# A nanobody against phosphoheptose isomerase 1

The nanobody covered a largely helical surface of phosphoheptose isomerase 1 from the Terrabacteria group. The site took in a helix near the start of the chain, the C-terminal helix, a third helix bearing basic residues, and neighbouring loops. All structures and binding effects here were predicted by computation, and none was measured.

Target sequence: MAIQEHVQSLVERYPVLEVNQSQIEETYHLFMKTIQSGGTIYMCGNGGSYSDGQHIVGELLKSFDKKRELNSRITEKLVSEYAEEGRYLADNLEAGIDSMVLGSQDAFAYAFSNDVDANLVFAQDLLTRGTEKDTLLCLSSSGNSKNVKYAAMIGKMIGMNVILLSGQQQGTIGEYTNCNILVPETETYKIQELHLPIYHCLCLAVEDSLF

Starting nanobody: QVQLVESGGGLVQAGGSLRLSCAASGITVSKDPMGWYRQAPGKQRELVAAIAVGGYTSYGDFVKGRFTISRGNAKNTVYLQMNSLSVEDTAVYYCAAYDSFRSVKGLDDPENYAYWGQGTQVTVSS

Computed backbone of the complex, before any changes:
Amino acid sequence: MAIQEHVQSLVERYPVLEVNQSQIEETYHLFMKTIQSGGTIYMCGNGGSYSDGQHIVGELLKSFDKKRELNSRITEKLVSEYAEEGRYLADNLEAGIDSMVLGSQDAFAYAFSNDVDANLVFAQDLLTRGTEKDTLLCLSSSGNSKNVKYAAMIGKMIGMNVILLSGQQQGTIGEYTNCNILVPETETYKIQELHLPIYHCLCLAVEDSLF
Amino acid sequence: QVQLVESGGGLVQAGGSLRLSCAASGITVSKDPMGWYRQAPGKQRELVAAIAVGGYTSYGDFVKGRFTISRGNAKNTVYLQMNSLSVEDTAVYYCAAYDSFRSVKGLDDPENYAYWGQGTQVTVSS
């Protein structure tokens, strides 16, 4: 199923998201560009938006809606190297899409928060890991979260794709991005409720394209 | 044993078209990402087109919409339709099969392809 069909299905279920169609499609293409070039998809956000980032990682690292069989060469190597245990690994492991939530290494996050500045945890993590091949998806209902903004600034400086998923307003974060998905809501919980079907749509489309 | 055999190359006038075919044996073209690469004399091998298992296609910047990669799953064959050819397209064209350890990424990196055909020469005259 092509990205346009996934987006149309989304809008049929959530008509309010019709205004976001072109940015959702653009986000899909930026994700695919990162995957094509061997990069990583990073997410950052606070509270519920952090949990949304974790949810996205969970849909990318393993099968979501369709079986993501291992590459046939990996399967052959596992069986050749490990025989029956290799067959077991090959039958049960799944192909994934490389992705990560910034700030998810607790020892680093606690140490940097204590020793330097909690507002810079995402930016520091991205500075250490990020390359121009990568994509950063920023999740911020207000568009103004300082720690997310600093990560977006670092992402822009490195030359990666930077995307904002927010409410009606792009805020200060949107000044540092390539693409802004601005859902037509103003209250945090309503914004996050509309973010979920959007990132499910993106994860489905990416999976369908690759597998 | 994996074999990739390219065909369809040759001499063509600028502005013309060619269709390259890659017949595969020892692998199933629908189960691995597949690619076309090219190499002109004295130059590095560069991505022409790649196709993921799910059907997503990727093209080198120089393609500019002129080429199309596709699969014929019933014939276990990968195709490259090349239109509006110019003299800069003169090169040996190689079919390749993906073999990265990692997740499906880096389709434009020749190091992630383990099996290569012998190549077919495409020569575009002015």
């Amino acid at each position: 199923m092509a990205i346009q069909e996934h987006v149309q299905s989304l809008v049929e279920r959530y008509p309010v998201l019709e205004v976001n169609q072109s940015q959702i499609e653009e986000t899909y293409h930026l994700f695919m560009k990162t995957i094509q070039s061997g990069g990583t998809i990073y997410m950052c956000g606070n509270g519920g938006s952090y949990s949304d980032g974790q949810h996205i990682v969970g849909e990318l690292l393993k099968s979501f809606d369709k079986k993501r069989e291992l590459n046939s060469r990996i399967t052959e190597k596992l069986v050749s190297e490990y025989a029956e245990e290799g067959r077991y690994l090959a039958d049960n492991l799944e192909a994934g899409i490389d992705s990560m939530v910034l700030g998810s290494q607790d020892a680093f996050a606690y140490a940097f928060s204590n020793d330097v500045d909690a507002n810079l945890v995402f930016a520091q993590d991205l500075l250490t890991r990020g390359t121009e091949k990568d994509t950063l998806l920023c999740l911020s209902s207000s568009g103004n979260s300082k720690n997310v903004k600093y990560a977006a600034m670092i992402g822009k400086m490195i030359g990666m794709n930077v995307i904002l998923l927010s409410g009606q307003q792009q805020g200060t974060i949107g000044e540092y991005t390539n693409c802004n998905i601005l859902v037509p809501e103003t209250e945090t919980y309503k914004i996050q409720e509309l973010h979920l079907p959007i990132y499910h749509c993106l994860c489905l489309a990416v999976e369908d394209s690759l597998f | 044993q994996v074999q990739l055999v390219e065909s369809g190359g040759g001499l063509v006038q600028a502005g013309g078209s060619l269709r390259l075919s890659c017949a595969a044996s020892g692998i199933t073209v629908s189960k691995d990402p597949m690619g076309w690469y090219r190499q002109a004399p004295g130059k590095q091998r560069e991505l022409v087109a790649a196709i993921a298992v799910g059907g997503y296609t990727s093209y080198g910047d120089f393609v500019k919409g002129r080429f199309t990669i596709s699969r014929g799953n019933a014939k276990n064959t990968v195709y490259l339709q090349m239109n509006s050819l110019s003299v800069e397209d003169t090169a040996v064209y190689y079919c390749a099969a993906y073999d990265s350890f990692r997740s499906v990424k880096g389709l434009d990196d020749p190091e992630n392809y383990a099996y290569w055909g012998q190549g077919t020469q495409v020569t575009v005259s002015s």

Residues are numbered sequentially along each chain, without an antibody scheme. Each trial was built on and compared with the best design up to that point, called the parent.

## CDR2, CDR3 and the target's C-terminus

Trial 1 combined A52S and D99E, which were predicted to be about inconsequential for binding. Binder Ser52 kept alanine's contact with target Leu210 and added a hydrogen bond to the backbone of target Ser209. Binder Glu99 lay against target Arg73, as the shorter aspartate had. The extra hydrogen bond brought no evident net gain, and the starting design remained the parent.

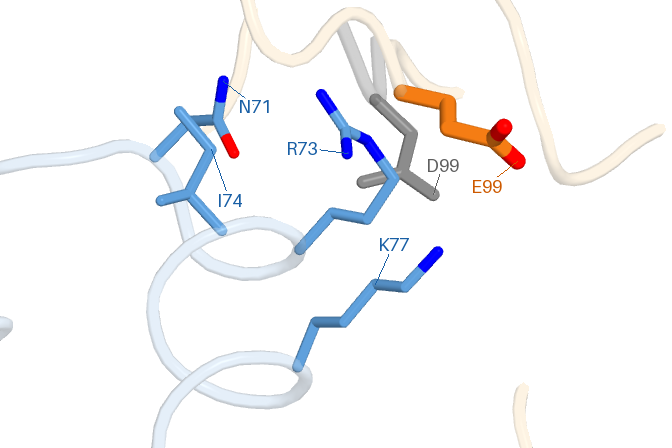
D99E beside target Asn71, Arg73, Ile74 and Lys77, with the old side chain in gray, the new one in orange and target residues in blue. Dashes in these pictures mark polar contacts in a single prediction; a bond that most other predictions lack is treated as absent in the text.

In trial 2, the S58F and V104Y variant beat the parent on predicted affinity by a wide margin. Binder Ser58 had hydrogen-bonded to target Gln36, whereas Phe58 spread across target Met32, Gln36 and Leu210. Binder Val104 had reached only target Phe211, while Tyr104 also met Ile35 and Leu210 and hydrogen-bonded to the Leu210 backbone. Both rings probably covered this hydrophobic patch more fully, although their shares could not be separated. The variant became the parent.

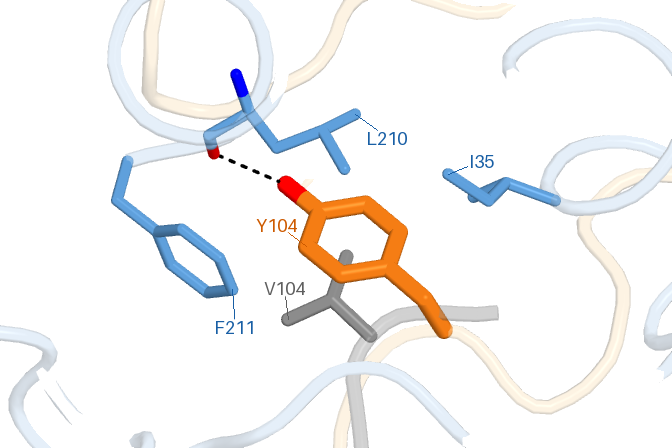
V104Y with target Ile35, Leu210 and Phe211.

With A52R introduced in trial 3, predicted affinity fell sharply. Binder Ala52 had rested against target Leu210, and the arginine variant could not be placed reliably on the target. Since serine had been tolerated in trial 1, a long, charged side chain probably lacked room here.

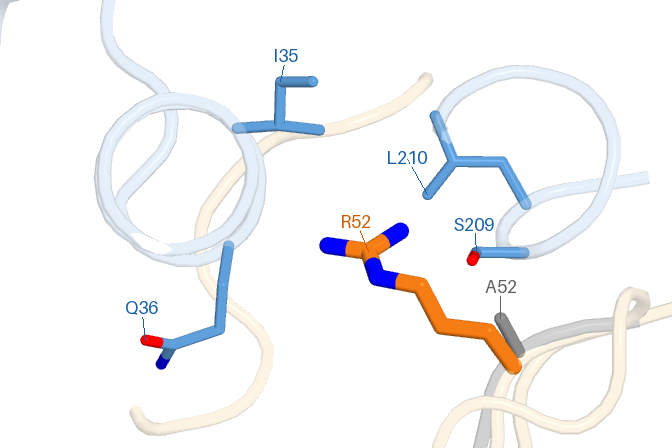
A52R with target Ile35, Gln36, Ser209 and Leu210.

In trial 4, G54A with Y59F was predicted to strengthen binding. Binder Ala54 traded glycine's backbone hydrogen bond to target Leu210 for contact with Ser209, Leu210 and Phe211, and binder Tyr56 lost its backbone bond to target Ser209. Binder residue 59 kept its backbone bond to target Gln36. The contacts pointed to the added methyl group, but neither substitution was tested alone. Both were carried forward.

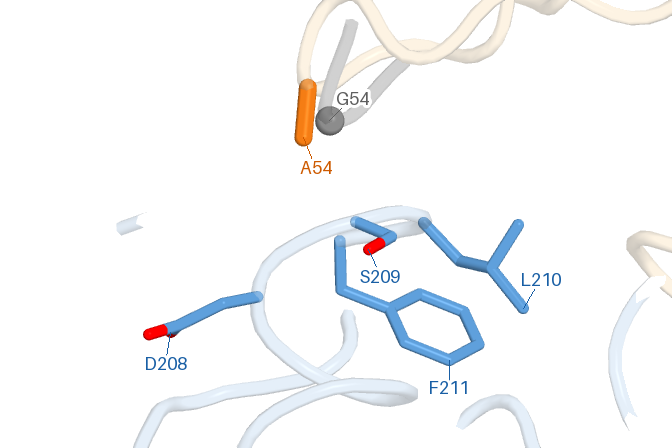
G54A with target Asp208, Ser209, Leu210 and Phe211.

Trial 5 made Y56V and F58I, which left the binder far inferior to the parent in computed binding. Binder Tyr56 had covered target Tyr28, Met32 and Ser209, and binder Phe58 had shared Met32 with it. No dependable model of the complex emerged. Smaller, branched side chains presumably could not replace the broad faces of the rings.

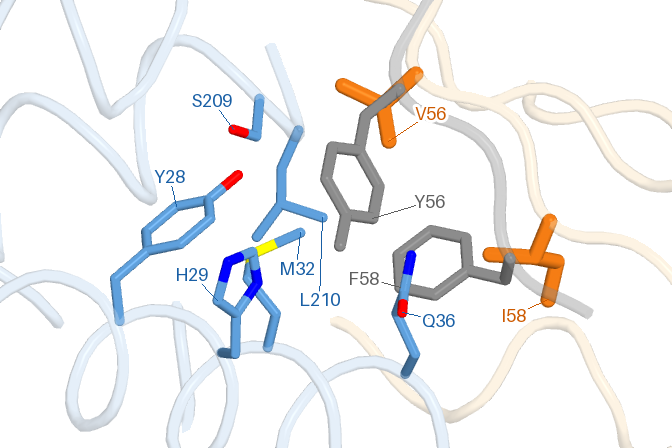
Y56V and F58I with target Tyr28, Met32, Gln36, Ser209 and Leu210.

Trial 6 paired A54N with Y104V: predicted binding deteriorated severely versus the parent. Binder Ala54 and Tyr104 had both contacted target Leu210 and Phe211, and the variant's placement was uncertain. Asparagine may have crowded a close fit, while valine lacked the ring and hydroxyl of tyrosine. Either could have accounted for the loss.

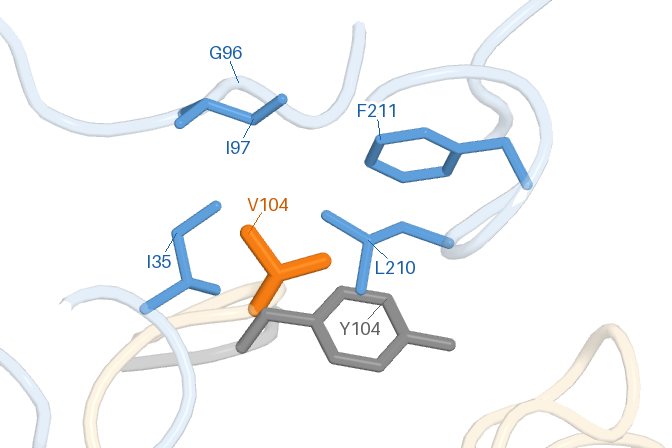
Y104V with target Ile35, Gly96, Ile97, Leu210 and Phe211.

In trial 7, F58I with R102K was computed to be very harmful to binding, and gave no trustworthy structure. In the parent, binder Phe58 lay across target Met32, Gln36 and Leu210, while binder Arg102 only grazed target Ile74. Lysine preserved the charge at that peripheral position, so loss of the ring seemed the likelier cause, though it was not isolated.

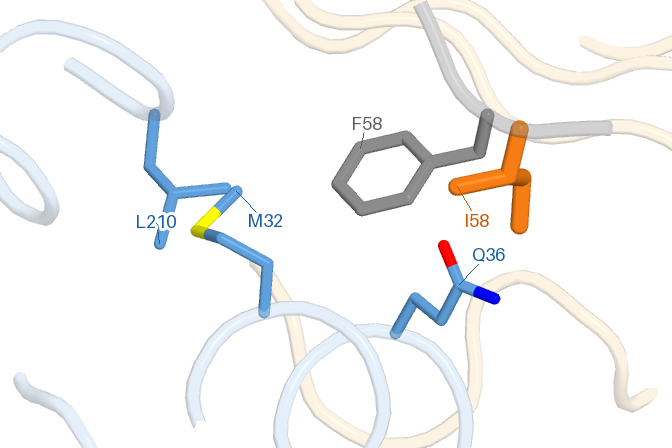
F58I with target Met32, Gln36 and Leu210.

## CDR3 and the target loops around Gly38 and Asp98

In trial 8, the K105F and A114Q variant lost heavily to the parent on predicted affinity. Binder Lys105 had formed a salt bridge with target Asp98 and a hydrogen bond to the Gly38 backbone. Phe105 instead lay against target Ile35, Gly96, Ile97 and Asp98, and binder Gln114 gained a hydrogen bond to target Arg73. Meanwhile, target Leu210 lost its contact with binder Phe58 and its hydrogen bond from binder Tyr104, suggesting that the substitutions disturbed the neighbouring hydrophobic patch.

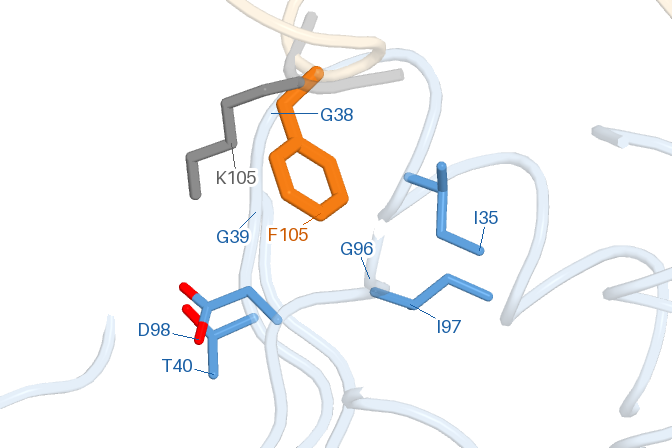
K105F with target Ile35, Gly38, Gly96, Ile97 and Asp98.

With G106V introduced in trial 9, modelled affinity dropped steeply. Binder Gly106 had skimmed the target from Ile35 to Gly38, and the variant had no well-defined binding mode. Glycine probably permitted a close approach or a backbone turn that valine could not match.

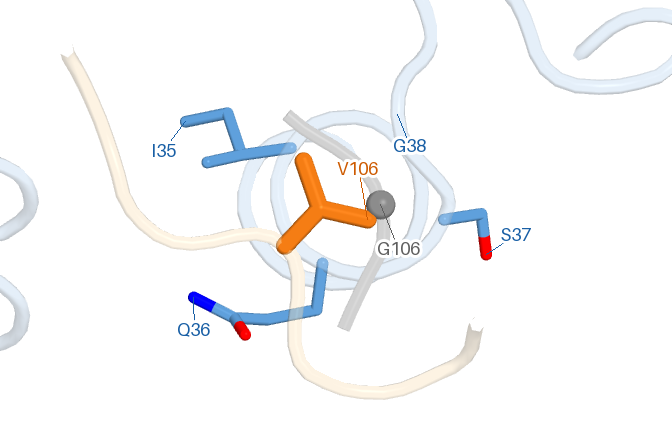
G106V with target Ile35, Gln36, Ser37 and Gly38.

In trial 10, S100R was predicted to weaken binding. Binder residue 100 kept its backbone hydrogen bond to target Asn71, and arginine added no contact. Elsewhere, a salt bridge between binder Asp61 and target Lys33 disappeared, but the local contacts did not explain the result.

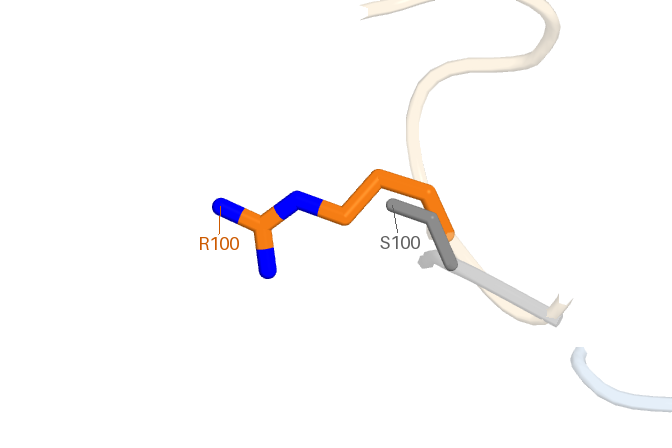
S100R, with no target residue near enough to be drawn.

Trial 11 combined Y104V and K105L, which were expected to make the binder much weaker than the parent. The two positions roughly exchanged partners. Binder Val104 left target Leu210 and Phe211 for Asp98, while binder Leu105 left target Gly38 and Asp98 for Ile35 and Leu210. Neither side chain could form a hydrogen bond or salt bridge, and leucine apparently made a poor stand-in for tyrosine on the hydrophobic patch.

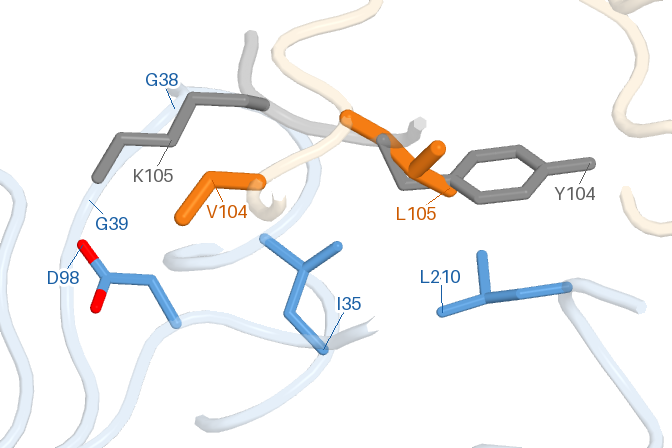
Y104V and K105L with target Ile35, Gly38, Asp98 and Leu210, the old binder laid onto the new pose.

## The target helices bearing Gln36 and Leu210

Trial 12 tested A54D alone: computed binding deteriorated greatly versus the parent, and the complex could not be modelled with confidence. The methyl of binder Ala54 had nestled against target Ser209, Leu210 and Phe211. Aspartate probably brought too much bulk and an unfavourable charge to this spot, close to target Asp208.

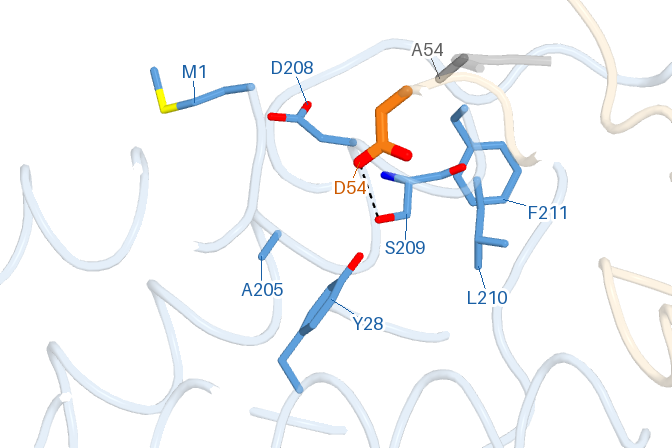
A54D with target Tyr28, Asp208, Ser209, Leu210 and Phe211.

In trial 13, V53W with L107R was predicted to be highly detrimental to binding. Binder Val53 had only brushed target Leu210, and binder Leu107 had bonded backbone to backbone with target Gln36. Tryptophan may have been too large so near the target's C-terminus, but without a reliable structure the cause remained open.

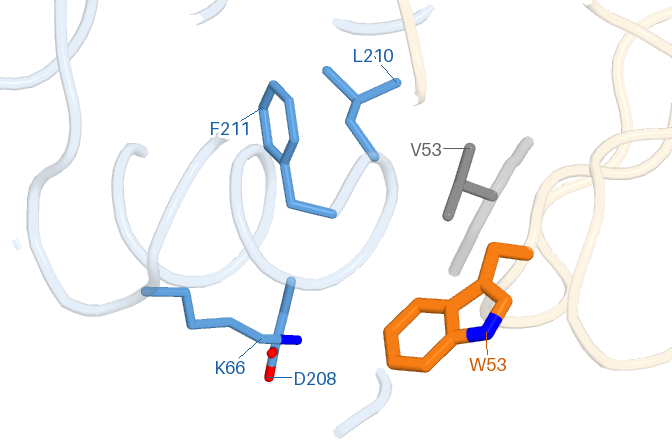
V53W with target Lys66, Asp208, Leu210 and Phe211.

In trial 14, the F58H and D108H variant trailed far behind the parent on modelled affinity, with no convincing placement on the target. Binder Phe58 and Asp108 had both leaned on target Gln36, the latter with a backbone hydrogen bond. Histidine at position 58, though aromatic, may have been too polar for target Met32 and Leu210. The change at 108 could also have contributed.

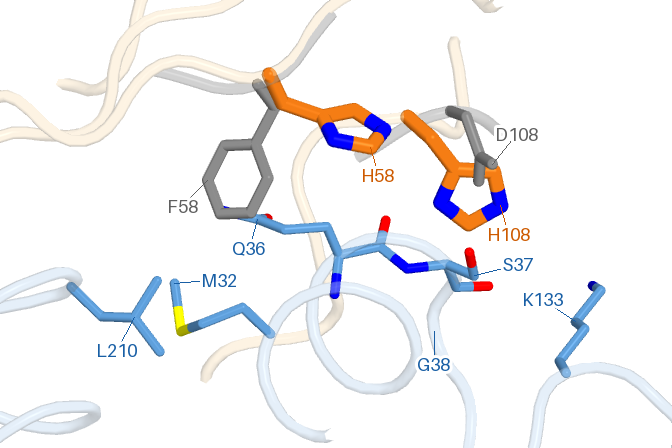
D108H and F58H with target Met32, Gln36, Ser37, Lys133 and Leu210.

With Y104K and A114Y introduced in trial 15, predicted affinity fell a long way. Binder Lys104 gave up target Leu210 and Phe211 for a salt bridge with Asp98, and binder Tyr114 settled against target Arg73, which alanine had hardly reached. Binder Phe58 also lost target Leu210, and binder Phe59 and Asp61 lost their polar contacts. The new interactions apparently did not repay the uncovering of the hydrophobic patch.

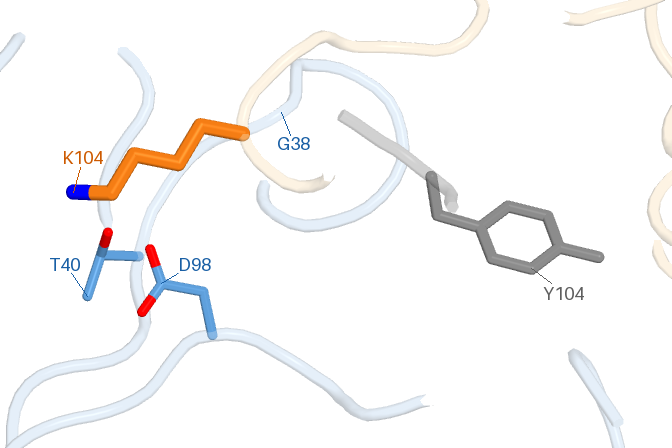
Y104K with target Gly38, Thr40 and Asp98, the old binder laid onto the new pose.

## The rim near target Tyr28 and Gly96

In trial 16, Y56F was predicted to weaken binding. Binder Phe56 met target Tyr28, Met32 and Ser209 just as tyrosine had, and binder Asp99 even gained a salt bridge with target Lys77. The hydroxyl therefore seemed to matter, for a reason the contacts did not reveal.

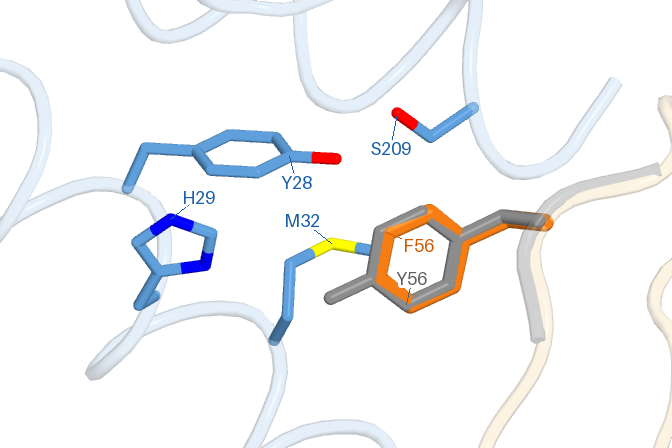
Y56F with target Tyr28, His29, Met32 and Ser209.

In trial 17, R102G made the binder superior to the parent in predicted binding. Binder Arg102 had made only glancing contact with target Ile74, whereas Gly102 formed a backbone-to-backbone hydrogen bond with target Gly96. Glycine's flexibility probably let CDR3 settle against that loop. Binder Lys105 lost its salt bridge with target Asp98 and its packing against Gly38, so neither appeared essential. The substitution was kept.

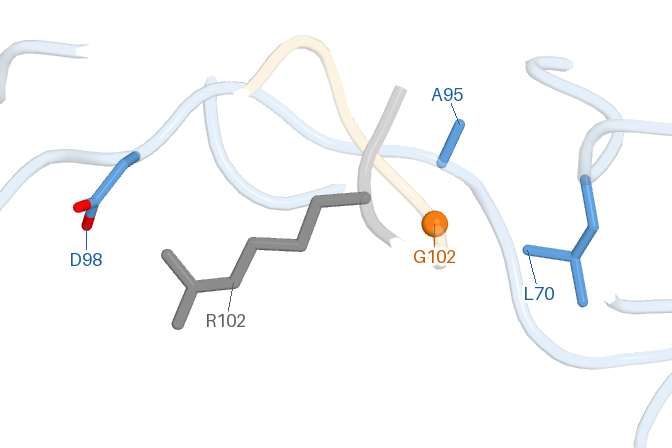
R102G with target Leu70, Ala95 and Asp98.

## The interface as a whole

The best design was the trial 17 variant, which carried G54A, S58F, Y59F, R102G and V104Y. It was predicted to bind far better than the starting nanobody, and its interface was modelled with confidence.

Final nanobody: QVQLVESGGGLVQAGGSLRLSCAASGITVSKDPMGWYRQAPGKQRELVAAIAVAGYTFFGDFVKGRFTISRGNAKNTVYLQMNSLSVEDTAVYYCAAYDSFGSYKGLDDPENYAYWGQGTQVTVSS

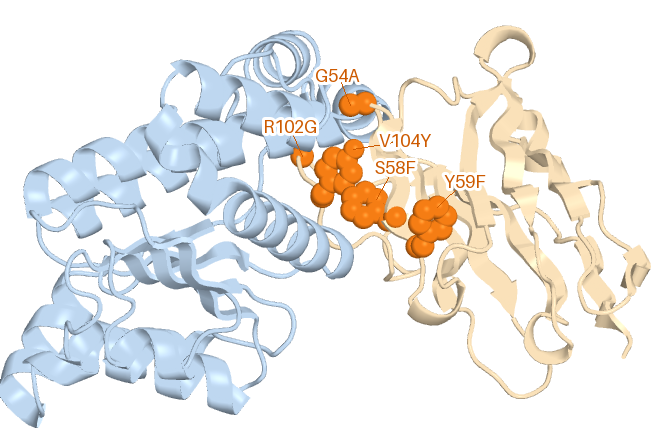
The final complex, with the target in pale blue, the binder in pale orange and side chains that differ from the start as orange spheres.

The predictions favored aromatic cover over the patch formed by target Met32, Ile35, Leu210 and Phe211. Binder Phe58 and Tyr104 supplied it, with tyrosine also bonding to the target backbone. Every variant that replaced either ring fared far worse, although each carried a second substitution. Beside them, binder position 56 did better with tyrosine than phenylalanine.

Small residues were favored where the chains came close: alanine or serine at binder position 52, alanine at 54, and glycine at 102 and 106. Backbone hydrogen bonds tied binder residues 59, 107 and 108 to target Gln36, and residue 102 to target Gly96.

The predictions argued against arginine at binder positions 52 and 100, aspartate at 54 and valine at 106, and less directly against hydrophobic replacements for Lys105. New contacts with target Arg73 or Asp98 did not rescue designs that loosened their hold on the patch around target Leu210.